# Fitting a minibinder to a polyhydroxyalkanoic acid system protein

How can a small helical protein cover a long, oily surface and still suit the charged residues around it? That is the problem posed by this polyhydroxyalkanoic acid system protein from Pacificimonas, whose site is rich in methionine and leucine. The structures and binding effects described here all come from computational prediction, not from experiments.

Target sequence: MEKTFQQDVPHKLGKAEAKRRMEDGLPKLLSMLPGGRADHRWEGDAMLMDYAALGQSASARMEVLEDRVLVTITLGGMLAAMGDKIAGMLGRGTRDMLEDKRRPR

Starting binder: EEREMDIIDLMLLVIYVILSAFVEAFERTIEEGGGGGSEEARREFLRIRRRREELREELRRRRA

A model of the two together, with the target as the first chain:
């Protein structure tokens, strides 16, 4: 059983700069995952990450585009039952990041 | 002071969301003492929950 959901996150960096920043952040990102069971790879402009813990797995795909990042999260096993809640957290979190400034004016 | 989306913040949010899935799926099992498996599983869960909490606080601080 798997659940997959996506979130489109706009940016104004351009593809090359966004990829560079993502590469710079990867060591920190991987260090935040306990247990050392995380892997990552690039497929073109998409960074893919897999994480396994407690007998379950989850994965994230962050595809870098010129004006946005398309985030795809896949939850397997027991994690899939949390899919709607987790999708909501992702959506609200990204909107909070983009709305932090009282709207550009 | 136009704020652009921070890729690092997005990456941290993605990790936070993934860890939250583990916490939400397992918290009742571990907390309620349901046959939650080995001591190793319990320690792994607590480490994940701790890291999730650390990320929640970091993301809150970074929101300014």
């Amino acid at each position: 059983m798997e659940k997959t959901f996506q979130q489109d996150v706009p940016h104004k960096l351009g593809k090359a700069e966004a990829k560079r920043r993502m590469e710079d952040g990867l060591p920190k990102l991987l260090s935040m995952l306990p247990g050392g069971r995380a892997d990552h790879r690039w497929e073109g402009d998409a960074m893919l990450m897999d994480y396994a813990a407690l007998g379950q797995s989850a994965s994230a795909r962050m595809e870098v585009l010129e004006d946005r990042v398309l985030v795809t999260i896949t939850l397997g096993g027991m994690l899939a039952a949390m899919g709607d809640k987790i999708a909501g957290m992702l959506g609200r979190g990204t909107r909070d990041m983009l709305e932090d400034k009282r709207r550009p004016r | 002071e136009e704020r652009e989306m921070d890729i690092i913040d997005l990456m941290l949010l993605v990790i936070y969301v993934i860890l939250s899935a583990f916490v939400e799926a397992f918290e009742r099992t571990i907390e309620e003492g349901g046959g939650g498996g080995s001591e190793e599983a319990r320690r792994e869960f607590l480490r994940i929950r701790r890291r999730r909490e650390e990320l929640r606080e970091e993301l809150r601080r970074r929101r300014a």

The 64-residue binder lays its first helix along the site, while its second helix makes sparser contact. Each design adds swaps to the best design so far, and they are carried forward only where stated.

## 1. M5I and M11Y

Binder M5 touches target V9, H11 and L98, while binder M11 lies against target M22, G25, L26, L29 and M62. With M5I and M11Y, predicted affinity is about unchanged. The tyrosine hydrogen-bonds to the backbone of target M22, but lost contacts with L26 and L98 may offset that gain.

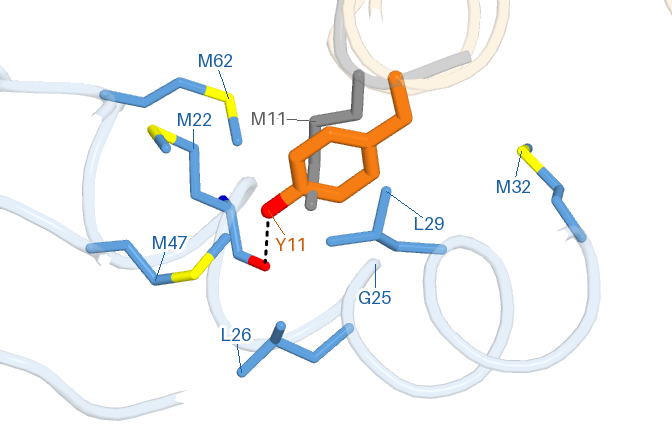
M11Y is shown with the old side chain gray, the new one orange, and target residues including M22, L29 and M62 blue. Dashes in these pictures mark polar contacts in a single prediction; the text counts only contacts that most of the models share.

## 2. E24D and A25W

Binder E24 forms a salt bridge with target K85, and binder A25 touches target L79. Together, E24D and A25W are predicted to be harmless. Aspartate keeps the bridge, and tryptophan spans target L54, Q56, M78, L79 and M82. Binder F26 loses target Q56 and M78, so some coverage merely changes hands.

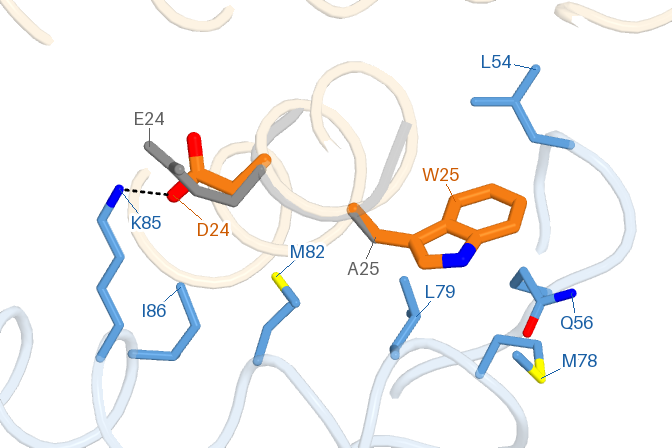
A25W and E24D appear beside target L54, L79, M82 and K85.

## 3. M5I and A25W

M5I replaces the methionine beside target V9, H11 and L98, and A25W the alanine beside target L79. Predicted affinity holds steady. Isoleucine keeps those partners and adds target M97, while tryptophan again takes over contacts from binder F26.

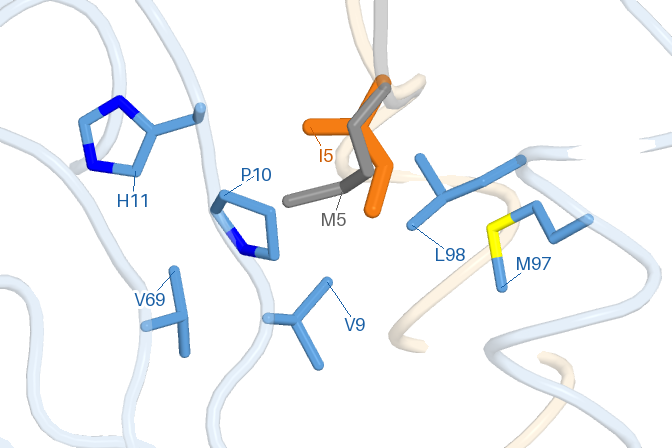
M5I is shown near target V9, H11, M97 and L98.

## 4. M5L and L10E

Binder M5 rests on target V9, H11 and L98; binder L10 sits among target V9, M62, V69, V71 and M97. The pair M5L and L10E is expected to reduce affinity. The new leucine finds no lasting partner, and glutamate retains only target V9. Placing a charge in oily surroundings is probably costly, though either swap could contribute.

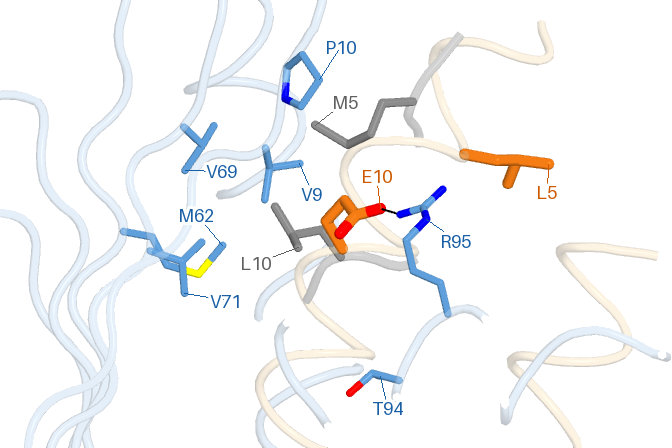
L10E and M5L appear with target V9, M62, V69 and V71.

## 5. I7T and R51Y

Binder I7 contacts target L13, A18, R21 and M22, and binder R51 hydrogen-bonds to the target backbone at S31 and M32. I7T with R51Y leaves predicted affinity much the same. Threonine keeps target R21 and M22, and tyrosine lies against target M32, L33 and P34, perhaps compensating for the lost hydrogen bonds.

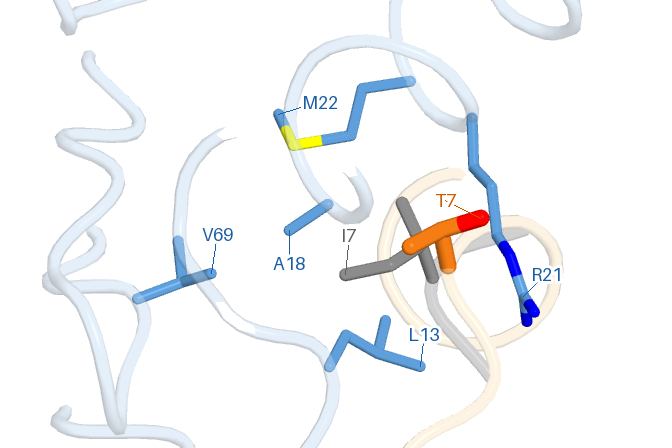
I7T is shown beside target L13, A18, R21 and M22.

## 6. R3E, Y16V and A21V

Binder R3 grazes target D100 and K101, binder Y16 grazes target M89, and binder A21 meets target L75 and I86. Predicted affinity falls with R3E, Y16V and A21V. Binder V21 adds target L79 and M82, while binder V16 loses contact. Crowding at position 21 is possible, but the contacts do not single out a cause.

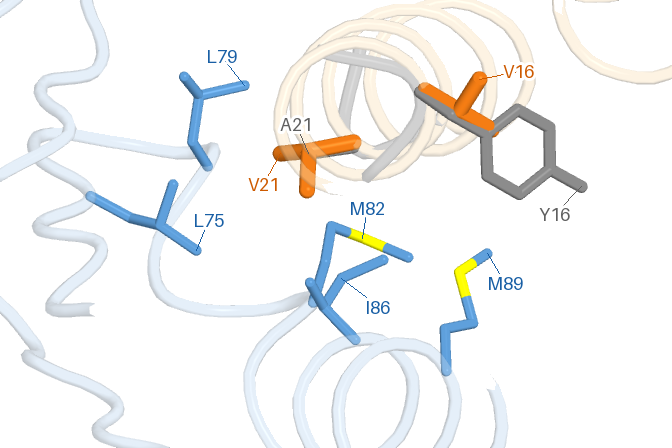
A21V and Y16V appear near target L75, I86 and M89.

## 7. E1N and A25W

Binder E1 has no consistent partner, and binder A25 touches only target L79. E1N with A25W is expected to enhance affinity, so this becomes the best design so far and both swaps carry forward. Asparagine makes no lasting contact, while tryptophan covers target L54, Q56, M78, L79 and M82. Burying its broad ring may help, but the same contacts bring no gain in designs 2 and 3, so neither swap earns sole credit.

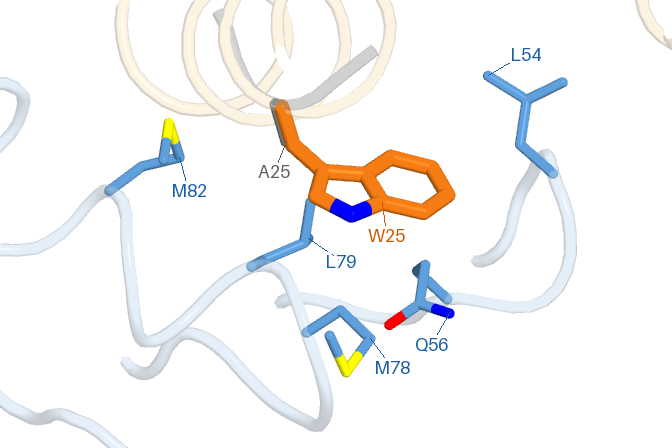
A25W is shown among target L54, Q56, M78, L79 and M82.

## 8. L12Y, E24S and R51L

Binder L12 lacks a regular partner, binder E24 pairs with target K85, and binder R51 bonds to the backbone of target S31. The combination L12Y, E24S and R51L is predicted to be harmful. Tyrosine reaches target L29, serine hydrogen-bonds to K85, and leucine touches target L33. Giving up both the salt bridge and the backbone bond may outweigh these gains.

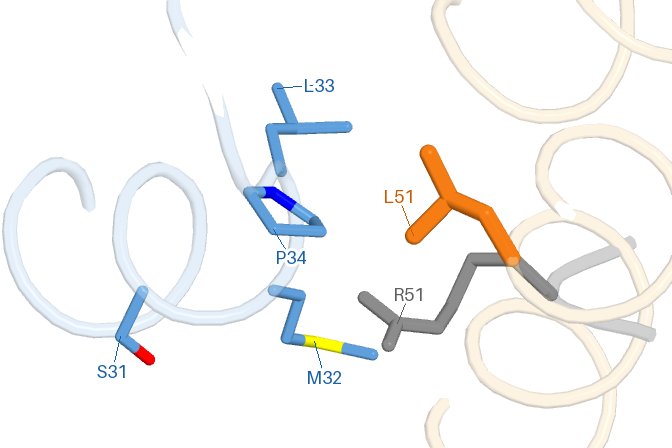
R51L appears beside target S31, M32, L33 and P34.

## 9. L13F and R51Y

Binder L13 rests on target L90, G93 and T94, and binder R51 contacts target S31, M32 and P34. L13F with R51Y is expected to hurt. Phenylalanine adds target M97; tyrosine adds target L33 but loses the backbone bond. Since design 5 tolerates R51Y, an awkward fit for phenylalanine is plausible, though unproven.

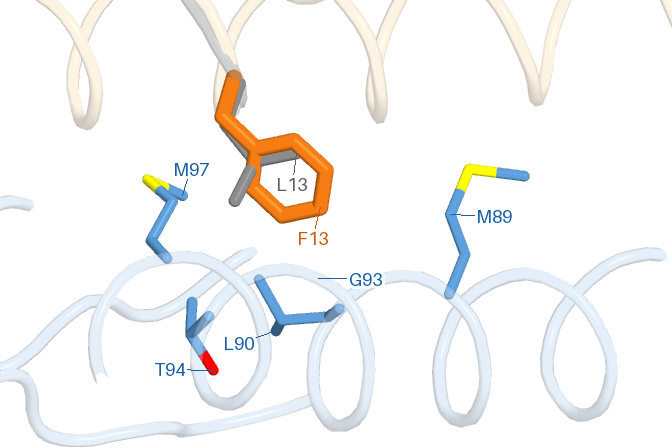
L13F is shown against target L90, G93, T94 and M97.

## 10. R3Y, E4D and A41I

Binder R3 and E4 only skim target K101, and binder A41 skims target L54. Predicted affinity hardly moves with R3Y, E4D and A41I. Tyrosine meets target R105 and the others stay marginal, suggesting that these peripheral contacts count for little.

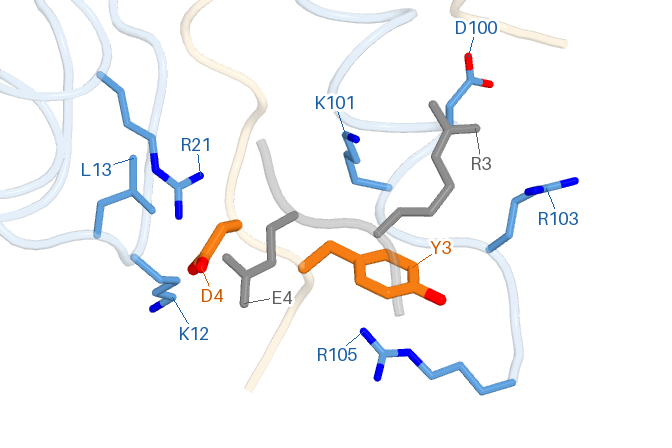
R3Y and E4D appear near target L13, K101 and R105.

## 11. I15M, L19E and I48W

Binder I15 contacts target L29, L33 and M49; binder L19 contacts target P34 and Y51; binder I48 contacts target P34 and L54. With I15M, L19E and I48W, predicted affinity falls sharply. The three positions lose target M49, Y51 and L54, respectively, though tryptophan gains target A53. Stripping water from glutamate is a likely penalty, possibly compounded by poorer fit at the other two positions.

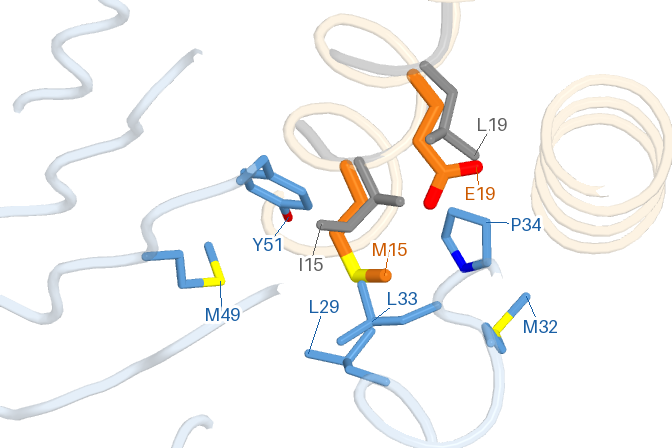
I15M and L19E are shown with target L33, P34, M49 and Y51.

## 12. R47Y and R63I

Binder R47 brushes target P34, and binder R63 lies against target D96. R47Y and R63I are predicted to be harmless together. Tyrosine settles onto P34 and isoleucine adds target M97, contacts that may be too exposed to matter much.

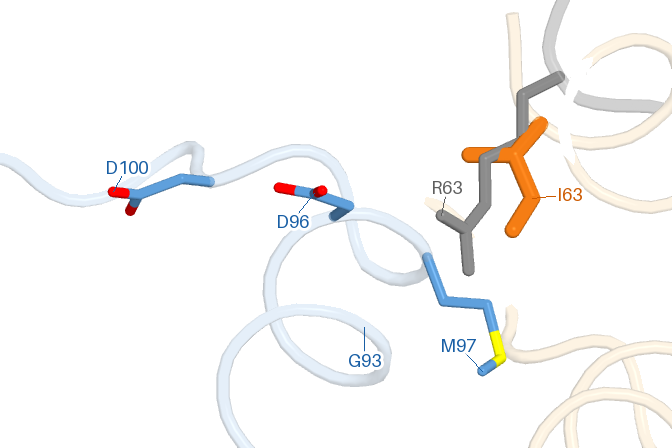
R63I appears beside target D96 and M97.

## 13. F26M and R63V

Binder F26 touches target L54, and binder R63 touches target D96. Little change in affinity is expected from F26M with R63V. Methionine keeps L54, while valine keeps D96 and adds target M97, so both seem adequate substitutes.

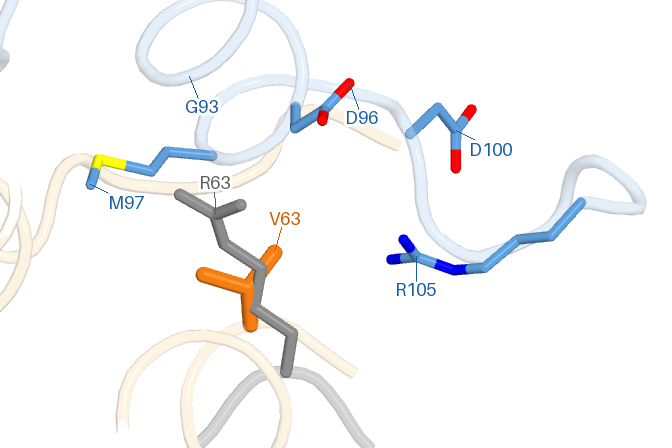
R63V is shown near target D96 and M97.

## 14. M5N, V14M and R63D

Binder M5 meets target V9 and H11, binder V14 meets target V71, and binder R63 meets target D96. M5N, V14M and R63D together are expected to reduce affinity. The new methionine reaches widely, including to target L29, M49 and I73, but the other two positions lose their partners. Crowding, lost nonpolar contact or repulsion from target D96 could each contribute.

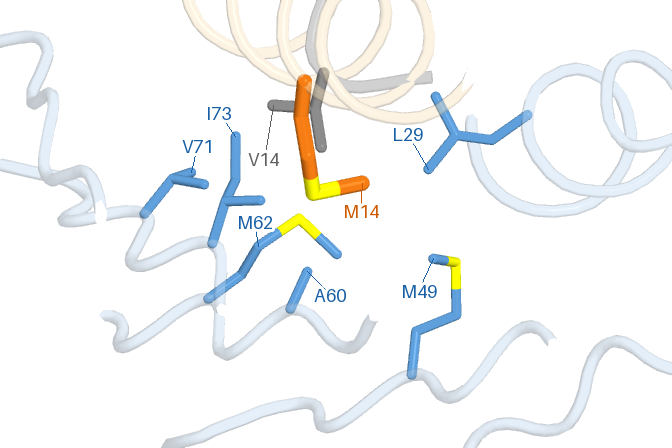
V14M appears among target L29, M49, M62, V71 and I73.

## 15. L10V and F22R

Binder L10 fills the patch around target V9, M62 and V69, while binder F22 nestles among target Y51, A53, Q56, S57, A58 and L79. L10V with F22R is predicted to be very harmful. Valine retains only target V9. Arginine hydrogen-bonds to target Y51, Q56 and the P34 backbone, but these bonds probably cannot repay a sheltered charge and lost packing at both positions.

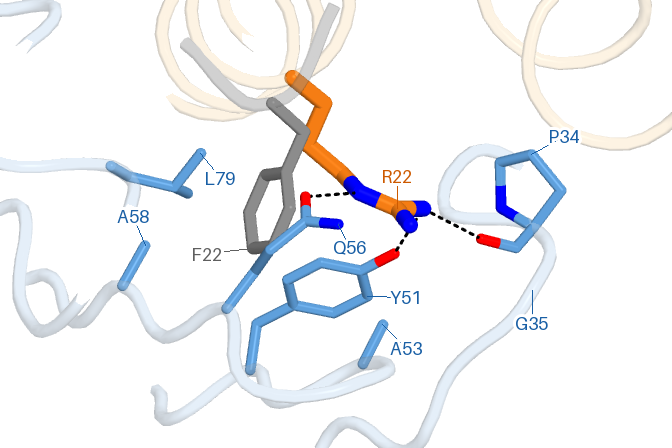
F22R is shown with target P34, Y51, Q56 and L79.

## 16. E2P, M11Y and E44L

Binder E2 has no stable contact, binder M11 lies along target M22, L26 and L29, and binder E44 hydrogen-bonds to the backbone of target L54. Predicted affinity rises with E2P, M11Y and E44L, and all three are kept. Proline grazes target D100, tyrosine bonds to the M22 backbone and reaches target M47, and leucine touches target G35 and L54. The new bond and a less polar neighbor for L54 may help, but design 1 contains M11Y without a gain, so credit stays with the combination.

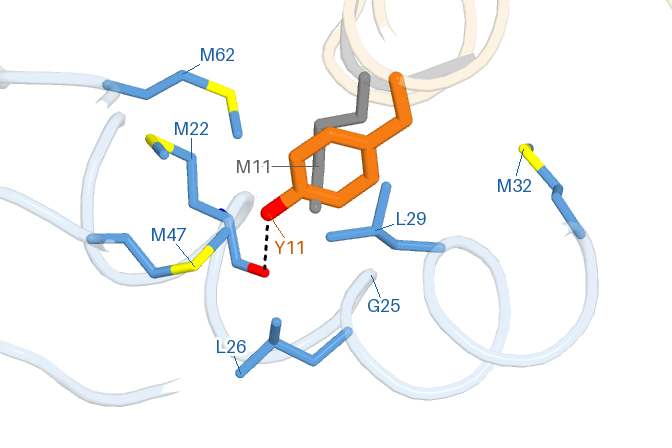
M11Y appears among target M22, L29, M47 and M62.

## What this target wants from a binder

Design 16 is the best overall. It carries E1N, E2P, M11Y, A25W and E44L, has a confidently modelled interface, and is predicted to bind far better than the start.

Final sequence: NPREMDIIDLYLLVIYVILSAFVEWFERTIEEGGGGGSEEARRLFLRIRRRREELREELRRRRA

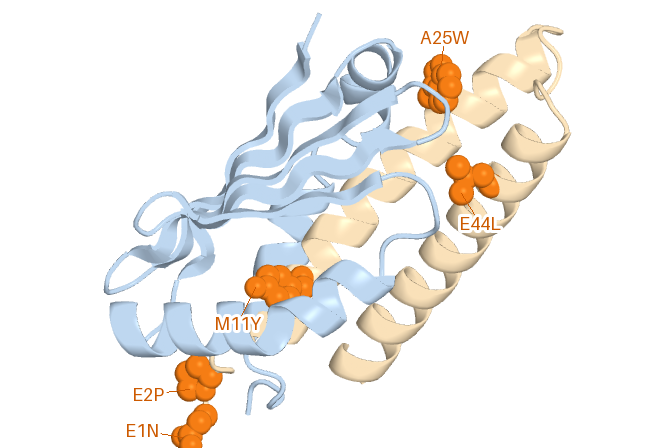
The final complex shows the target in pale blue and the binder in pale orange, with changed side chains as orange spheres.

The predictions favor a continuous nonpolar face on the binder's first helix: aliphatic side chains at L10, L13, I15 and L19, an aromatic ring at F22, and probably a small residue at A21. In combination with their accompanying swaps, they also favor binder Y11 bonding to the target backbone, binder W25 covering target M78, L79 and M82, and binder L44 beside target L54. At the margins, binder E24 and R51 supply polar partners, while binder positions 47 and 63 accept some variety.

The predictions argue against combinations that put charge at binder positions 10, 19 or 22, or that shorten L10. They also suggest caution about enlarging binder positions 13, 14 and 21, since touching more of the target does not always raise predicted affinity.